# A minibinder for an Oenococcus oeni aminoacyltransferase

The target was an aminoacyltransferase from Oenococcus oeni, possibly just one domain of it. Its site combined a helix (Ala89 to Lys100), a loop carrying Tyr105 and Tyr106, a strand (Leu107 to Val110) and a neighboring patch around Ile63 and Val70.

Target sequence: NKDVELVNLNEDEYNRFEQKNPKGSFYQSVLQKKYYEDSHQDSYLLGVKEKNEVLLTALMRKIKSHTGDVYEIVGGPLVDFENNNQIIAFFLKELHKYLKKKHAYYLRIVPNEKTQRVEN

Starting binder: MASFRALGEAKLAANPYLGRLAKKHNKPLPISITFDMSEEQKVKLLKEVLGLDDEFDEDVKALIELGEEMDAEFEAQQ

Predicted starting complex, target first:
């Protein structure tokens, strides 16, 4: 019923949302994606859009192992506003369907390394 | 040795709450969420994600526990 969808974002769209989000995590940055790429790990810049407006972003990596593919989001997803539970639930519902089709072993969503504050 | 997927399937078969949930949703993907969320908050979120009502609260709790076990095993291998 709504024009809400889970999509892959390009780096410009992703970075634009992340830079304006005061709760951003380094582990959700495009620089972190470049680190994954340098480490030869697949990673995905995901977003939830409503009428071309990005409402949520998530950098997710795939960790291959002899036991199966583990998908991981560290310090995300990121959202722009306080009343965001519906958007997060939508994100997880769509991602769950996608990862089942990919035969993922499981999805882990972990906090970043705590709230790191640079006092300088 | 069996894969993590095979191990998860064995745990699904051995736990009646997980077995019922698997029939309802065709073997849901285990999800580990380590946010600062209470178990009750996690149950509420996953019920919404999976389209489940309160009848399945214990089933969702079992799914959460499975995900935590898988996460602990993953962390131990790192």
């Amino acid at each position: 019923n709504k024009d809400v969808e889970l999509v892959n974002l390009n780096e410009d769209e992703y970075n634009r949302f992340e830079q304006k989000n005061p709760k951003g995590s380094f582990y959700q940055s495009v620089l972190q994606k470049k680190y994954y790429e340098d480490s030869h790990q697949d990673s995905y810049l995901l977003g939830v859009k409503e009428k071309n407006e990005v409402l949520l972003t998530a950098l997710m990596r795939k960790i291959k192992s002899h036991t199966g593919d583990v998908y991981e989001i560290v310090g995300g997803p990121l959202v722009d506003f306080e009343n965001n539970n519906q958007i997060i639930a939508f994100f997880l519902k769509e991602l769950h369907k996608y990862l089942k089709k990919k035969h993922a072993y499981y999805l882990r969503i972990v906090p970043n390394e705590k709230t790191q504050r640079v006092e300088n | 040795m069996a894969s993590f997927r095979a191990l998860g399937e064995a745990k699904l078969a051995a736990n009646p709450y997980l077995g019922r949930l698997a029939k309802k949703h065709n073997k849901p993907l285990p999800i580990s969420i380590t946010f600062d969320m209470s178990e009750e908050q996690k149950v509420k979120l996953l019920k919404e994600v999976l389209g489940l009502d309160d009848e399945f609260d214990e089933d969702v709790k079992a799914l959460i526990e499975l995900g935590e076990e898988m996460d602990a095993e993953f962390e131990a291998q790192q």

The 78-residue binder had four helices and a short strand that paired with the target's strand. Helix 1 met the tyrosine loop, helix 3 lay against the target's helix, and helix 4 covered target Tyr106 and Arg108. Each trial changed the best design so far, called the parent sequence, and was compared with it. All structures and outcomes here were computed, and none was tested experimentally.

## Helices 1 and 4 around the tyrosine loop

Trial 1, Phe4His/Asn26Gln/Met70Asn/Phe74Tyr, was predicted to be damaging. In helix 4, Phe74 had touched target Ile63, Val70, Tyr106 and Arg108, whereas Tyr74 reached only Ile63, perhaps because its hydroxyl suited this largely nonpolar patch poorly. His4 in helix 1 lost target Tyr105. Asn70 gained a hydrogen bond to that tyrosine and Gln26 kept the bond to target Lys100, but the parent stayed.

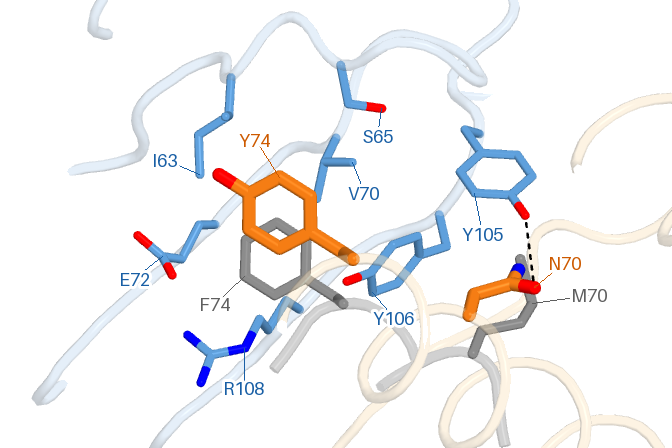
Phe74Tyr and Met70Asn near target Ile63, Val70, Tyr105 and Tyr106, with old side chains gray, new ones orange and target residues blue. In every panel, a dashed line is a polar contact in that particular model; the text follows the consensus of the predictions, so the two can differ.

In trial 2, Phe4Trp/Pro30Leu weakened the modelled interaction. The larger Trp4 gave up target Thr67 and the hydrogen bond to Tyr105, lying instead against Val70, Tyr105 and Tyr106. Leu30, just before the binder's strand, kept its backbone pairing with target Leu107 and added contacts with both tyrosines. The extra contacts did not make a better design.

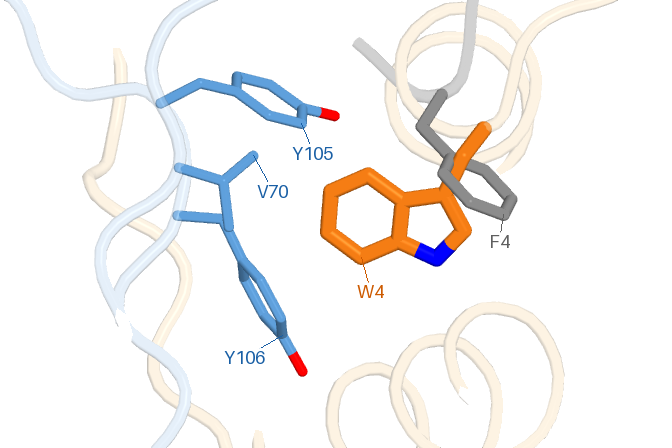
Phe4Trp with target Val70, Tyr105 and Tyr106, the old binder overlaid on the new pose.

Phe4Leu/Leu46Met/Glu65Lys/Gly67Ala, in trial 3, was predicted to be advantageous and became the parent sequence. Leu4 preserved the phenylalanine's contacts with target Thr67 and Tyr105, so a ring appeared unnecessary there. The other new residues, in helices 3 and 4, made no lasting contact with the target, while binder Phe35 gained Pro111. Alanine favors a helix more than glycine and may have steadied helix 4, but no change was isolated.

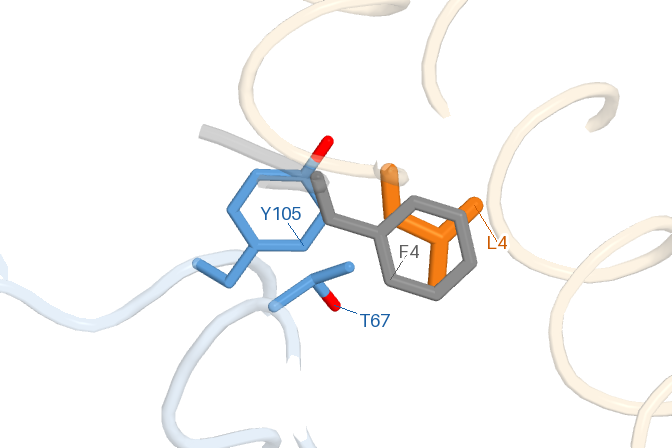
Phe4Leu beside target Thr67 and Tyr105.

## The paired strand and its neighbors

Trial 4 introduced Ala2Glu/Lys27Asn/Ile33Leu, and the modelled interaction got stronger. Leu33, in the binder's strand, rested against target Ile109 as isoleucine had. Glu2 stayed clear of the target, Asn27 only grazed Lys100, and binder Leu4 and Arg5 lost their hydrogen bonds to Tyr105. The contacts did not explain the gain. All three changes were carried forward.

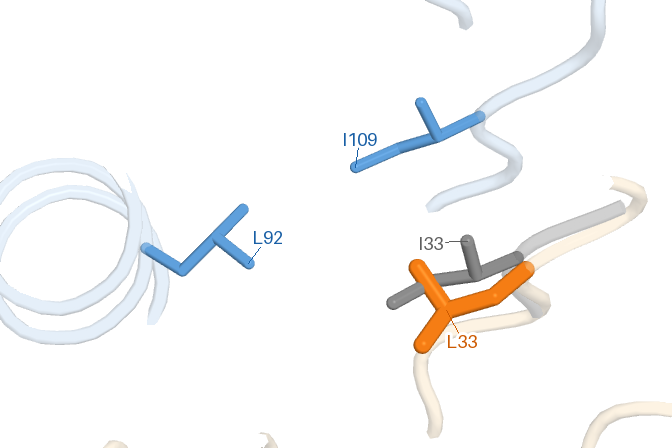
Ile33Leu near target Leu92 and Ile109.

Pro30Gly/Ser32Met/Phe35Val/Glu48Arg, trial 5, was predicted to be severely damaging, and the binder could no longer be placed reliably. In the parent, Pro30 and Ser32 had paired with the target's backbone and touched Tyr106, Phe35 had covered target Ile109 to Pro111, and Glu48 had met Ala89. Glycine may have loosened the approach to the strand, and methionine may have crowded the serine's place.

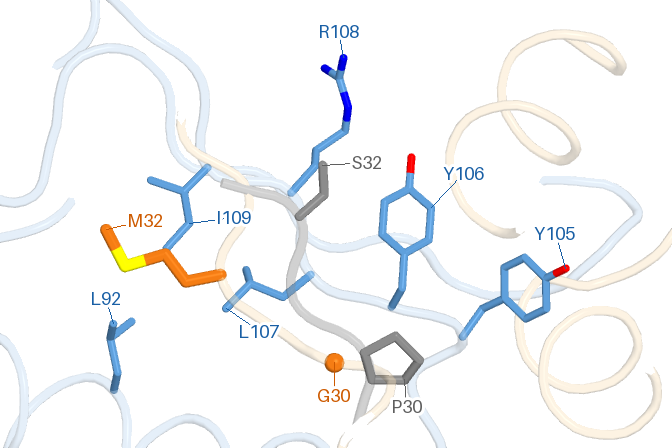
Ser32Met and Pro30Gly overlaid on the parent's pose, with target Tyr106, Leu107, Arg108 and Ile109.

Trial 6, Lys11Arg/Pro30Lys/Leu33Arg/Asp71Gly, also came out far worse, with no dependable model of the complex. It removed Pro30 and put a charge where Leu33 had met the nonpolar target Ile109. It also deleted the carboxylate of Asp71 in helix 4, which had formed a hydrogen bond with target Tyr106 and a salt bridge with Arg108. Any of these could have mattered; binder Lys11 had only brushed Tyr105.

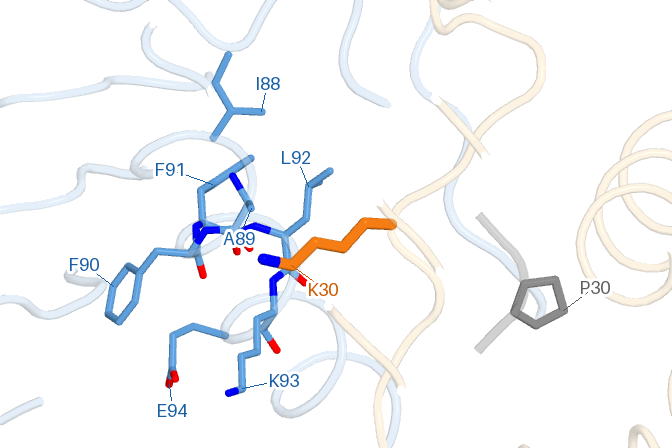
Pro30Lys overlaid on the parent's pose, with target Ile88 to Glu94 drawn.

For Ile31Lys/Gln77Ala in trial 7, the prediction was heavily damaging and the binder's position uncertain. Ile31 had lain against target Leu107 and Ile109, while Gln77 in helix 4 had made no persistent contact. The likelier cause was therefore the lysine, which brought a charge to the hydrophobic side of the strand pairing.

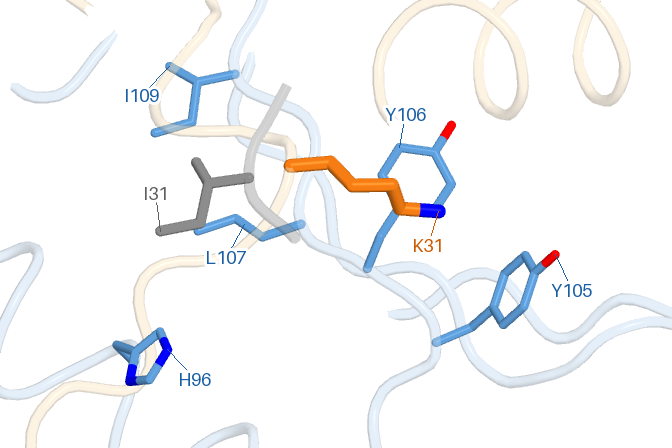
Ile31Lys overlaid on the parent's pose, near target His96, Leu107 and Ile109.

Trial 8, Gly19Ser/His25Gln/Phe35Met/Lys44Glu, strengthened the modelled interaction and supplied the next parent sequence. Met35, in the loop after the strand, kept target Ile109 but let go of Val110 and Pro111, suggesting that the ring's wider coverage was dispensable. Gln25 in helix 2 retained the backbone hydrogen bond to target Lys100. Ser19 and Glu44 lay outside the interface, and the contacts left the improvement unexplained.

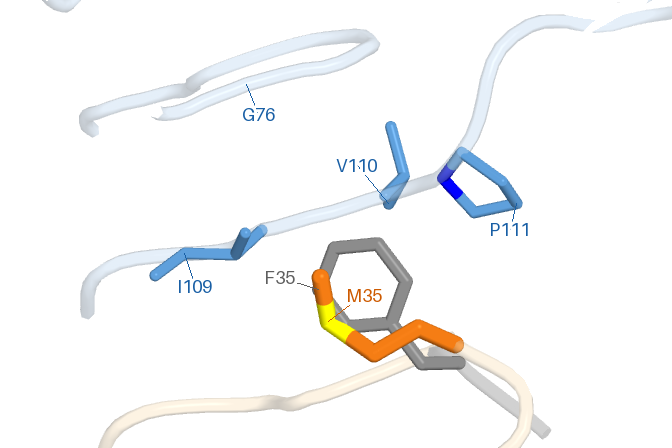
Phe35Met beside target Ile109, Val110 and Pro111.

In trial 9, Pro28Asp/Thr34Trp/Met70Tyr was predicted to be very damaging and gave no trustworthy binding arrangement. Binder Thr34 had closed the backbone pairing at target Ile109 and touched Val110 and Pro111, and Met70 had lain against both target tyrosines. Large rings may have fitted these places poorly. Losing Pro28, which only skimmed the target, could also have relaxed the binder's loop.

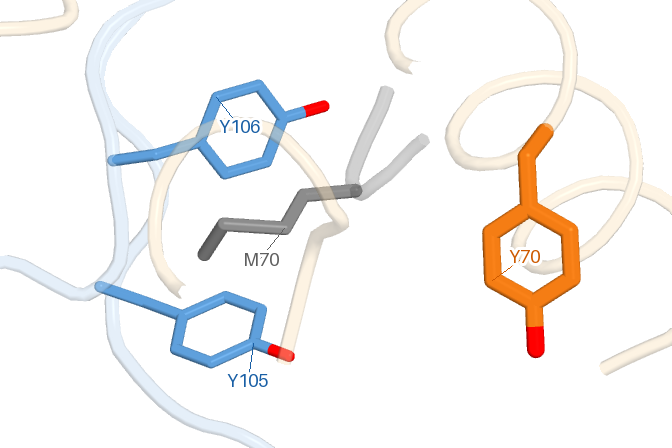
Met70Tyr overlaid on the parent's pose, beside target Tyr105 and Tyr106.

## Helix 4 and the ends of the strand

Ser3Gln/Leu33Phe/Thr34Phe/Phe74Met made the modelled interaction much weaker in trial 10. Phe33 added target Leu92 and Phe34 added Lys114, although binder Met35 lost Ile109; Gln3 hardly reached the target. Met74 kept only target Tyr106, leaving Ile63, Val70 and Arg108. A flexible chain seemed a poor substitute for the flat ring that had spanned this patch.

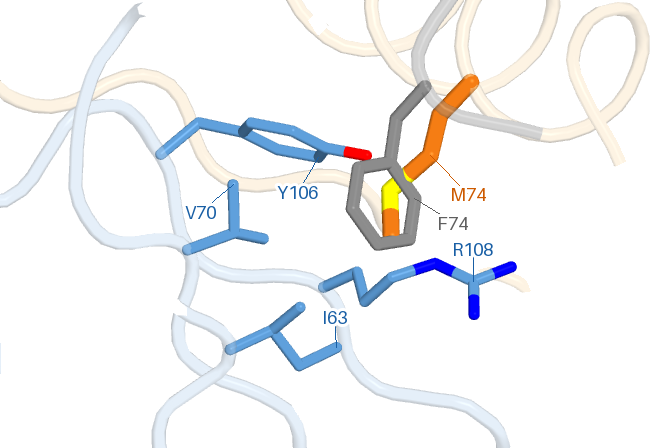
Phe74Met with target Ile63, Val70, Tyr106 and Arg108.

Trial 11, Pro30Lys/Phe74Lys, was predicted to be strongly damaging. Lys74 made only glancing contacts, and its charge was probably unwelcome near target Arg108. Lys30 kept the pairing with target Leu107 but moved from Tyr106 to Tyr105. Although the preceding loop gained contacts, binder Leu33 and Met35 lost target Ile109, and Asp71 no longer lay against Tyr106.

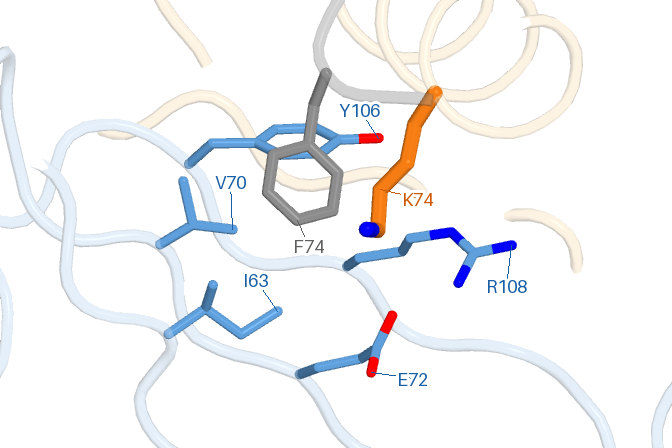
Phe74Lys with target Ile63, Val70, Glu72, Tyr106 and Arg108.

With Pro30Arg/Ser32Leu in trial 12, the modelled interaction weakened sharply. Leu32 kept the serine's partners, and Arg30 traded target Tyr106 for Tyr105. Binder Gln25 lost its bond to target Lys100, and Asp71 lost its close packing with Arg108. The backbone pairing survived, so the penalty may have come from crowding at position 32 or from losing proline's rigidity.

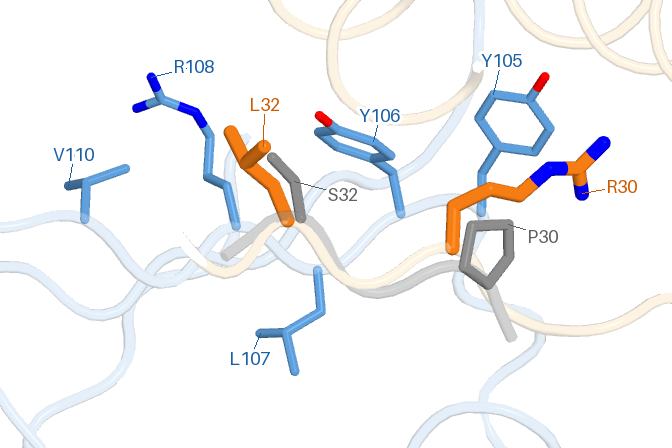
Ser32Leu and Pro30Arg along target Tyr105 to Arg108.

Trial 13 combined Ile31Val/Met70Gln/Asp71Trp/Phe74Ile and was predicted to be highly damaging. Trp71 still touched target Tyr106 and Arg108 but lacked the aspartate's hydrogen bond and salt bridge, and binder Glu75 lost its salt bridge too. The arginine was thus left without its acidic partners. Ile74 scarcely reached target Val70, Gln70 gave up Tyr106 while bonding to Tyr105, and Val31 kept Leu107.

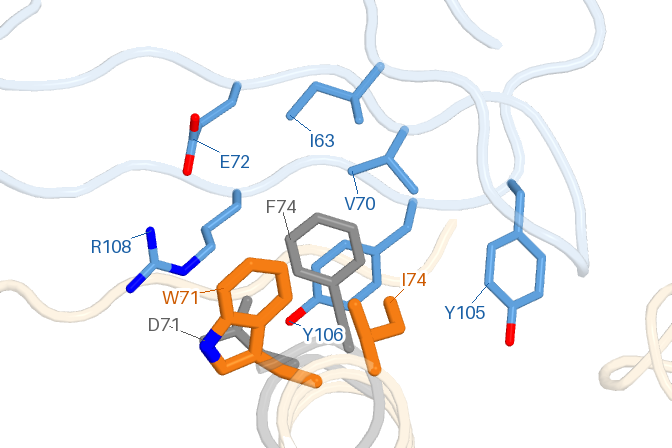
Asp71Trp and Phe74Ile near target Ile63, Val70, Tyr106 and Arg108.

## The loop leading into the strand

Glu2Arg/Leu7Ala/Pro30Leu/Gln77Glu, trial 14, gave a weaker modelled interaction. Binder positions 2, 7 and 77 were at most marginal contacts before and after. Leu30 held the backbone pairing with target Leu107 but lost the proline's contact with Tyr106. Because leucine had touched that tyrosine in trial 2 and also fared worse, proline's fixed backbone geometry was the more consistent explanation.

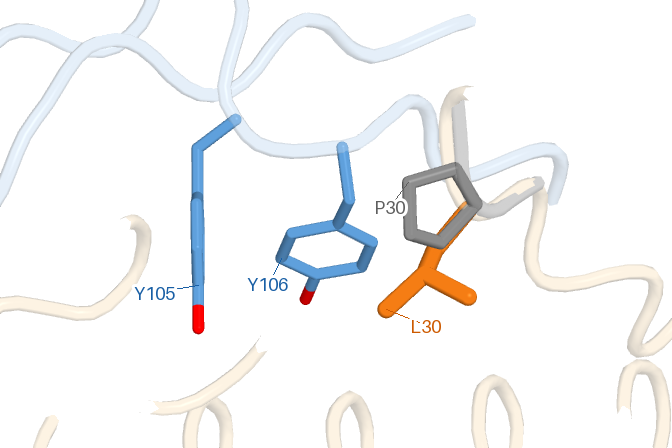
Pro30Leu beside target Tyr105 and Tyr106.

In trial 15, Leu7Ile/Asn27Phe/Pro28Gln was predicted to do substantial damage. Binder Ile7 and Gln28 lost what little contact those positions had. Phe27 settled against target His96, but binder Leu29 lost its backbone hydrogen bond to the same histidine. This suggested that the loop's shape mattered more than an added hydrophobic contact.

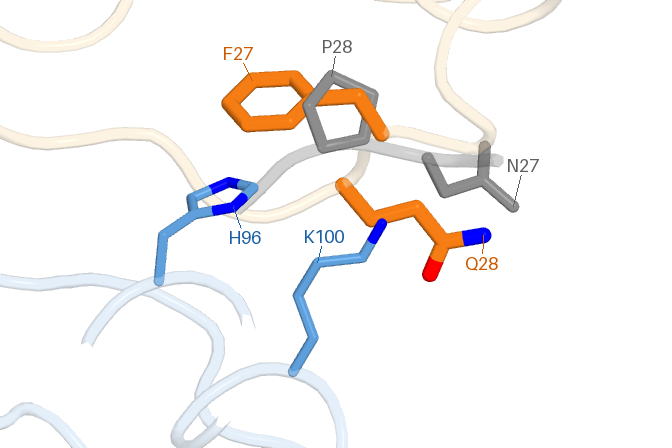
Asn27Phe and Pro28Gln near target His96 and Lys100.

Trial 16, Gly8Lys/Leu29Val, was predicted to be advantageous, and both changes entered the parent sequence. Lys8 reached from helix 1 to hydrogen-bond with the backbone of target Tyr105, where glycine had made no contact. The shorter Val29 kept target His96, Leu99 and Tyr106 and exchanged Ala104 for Lys100. Nearby, binder Asn26 lost its bond to Lys100, and Val49 shifted from target Lys93 to His96. Either change could have produced the gain.

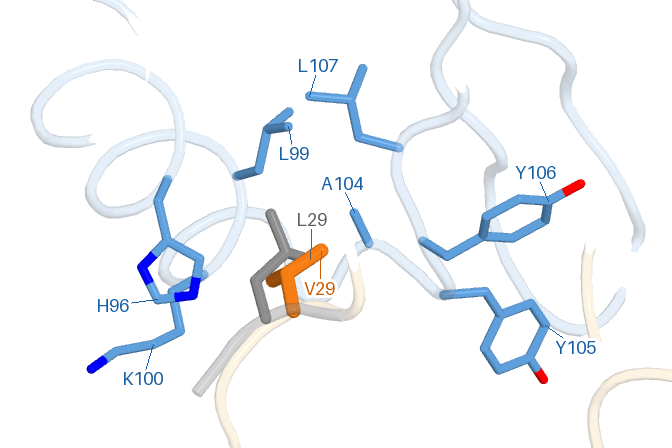
Leu29Val among target His96, Leu99, Lys100, Ala104 and Tyr106.

Val29Glu/Thr34Val, in trial 17, was severely damaging in the prediction, which found no reliable placement for the binder. Val29 had sat among target His96, Leu99, Lys100 and Tyr106, where a partly buried carboxylate would probably be costly despite the nearby lysine. Val34 matched threonine's size but lacked its hydroxyl, which had bonded to the backbone of target Ile109 in some models.

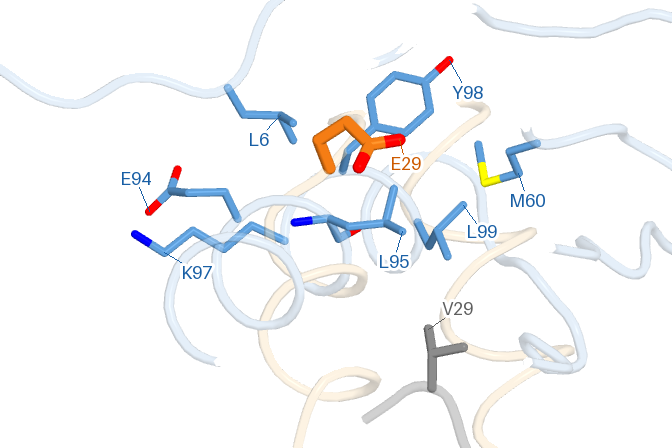
Val29Glu overlaid on the parent's pose, with target Leu95, Lys97, Tyr98 and Leu99 among the residues drawn.

## Helix 3 and the interface core

Trial 18, Val49Leu/Asp71Trp, was predicted to be very damaging and left the complex poorly defined. Val49 in helix 3 had fitted against target Leu92 and His96, and leucine may have been too long there. Trp71 again removed the carboxylate serving target Tyr106 and Arg108, which seemed the likelier problem given trials 6 and 13.

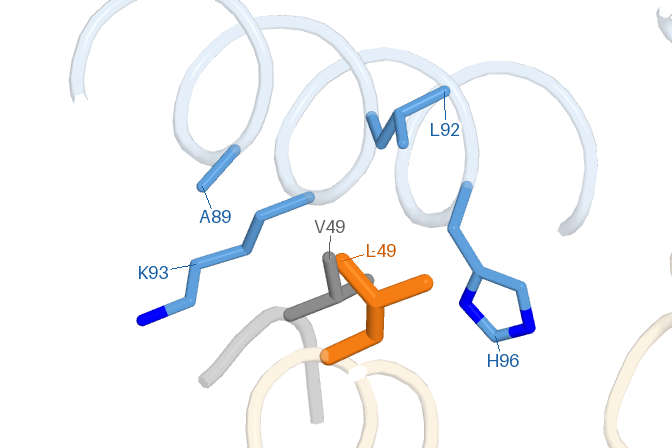
Val49Leu near target Ala89, Leu92, Lys93 and His96.

Arg5Glu/Ser32Glu/Thr34Ile/Leu45Phe, trial 19, also fared far worse, and the binder had no credible position. Binder Arg5 had rested on target Tyr105, Leu45 on Ala89 and Leu92, and Thr34 had paired with Ile109. Glu32 might have been expected to suit target Arg108, but like methionine and leucine it may have been too large for the serine's place.

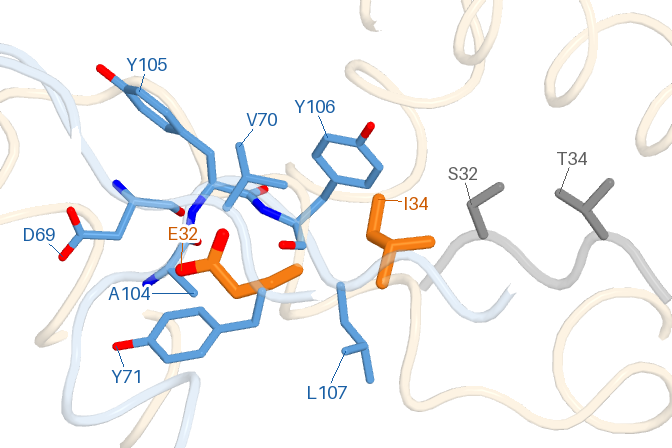
Ser32Glu and Thr34Ile overlaid on the parent's pose, with target Val70, Tyr105, Tyr106 and Leu107.

## The whole interface

The best design came from trial 16 and carried the changes of trials 3, 4, 8 and 16. It was predicted to be far better than the starting binder, with a confidently modelled interface.

Final binder: MESLRALKEAKLAANPYLSRLAKKQNNPVPISLTMDMSEEQKVELMKEVLGLDDEFDEDVKALIKLAEEMDAEFEAQQ

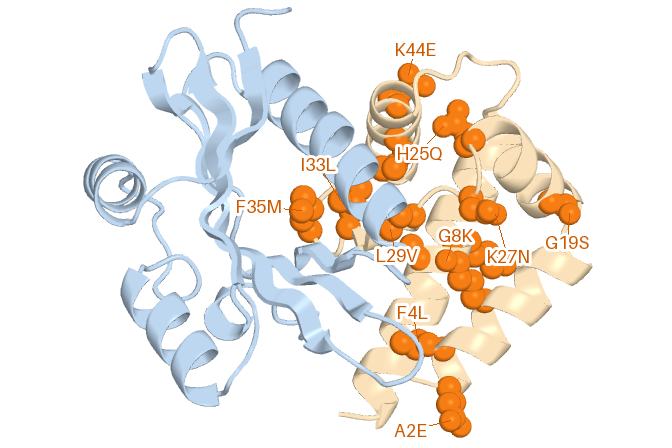
The final complex, with the target pale blue, the binder pale orange and side chains that differ from the start as orange spheres.

Because changes always came in groups, preferences at single positions remained inferences. The predictions favored a binder strand paired with target Leu107 and Ile109, with rigid Pro30 at its entrance, small Ser32 in the middle and Thr34 at its exit. Around it they favored moderately sized hydrophobic side chains: Val29 toward target His96 and Leu99, and Ile31, Leu33 and Met35 toward Ile109.

In helix 4, the favored set was Met70 against the target's tyrosines, acidic Asp71 and Glu75 facing Arg108, and the Phe74 ring over target Ile63 and Val70. Binder Leu45 and Val49 covered the target's helix, and Lys8 offered a hydrogen bond to the tyrosine loop. The predictions argued against charges at binder positions 29, 31, 33 and 74, larger side chains at 32 and 34, and replacing Pro28, Pro30, Asp71 or Phe74, even when a variant made new contacts.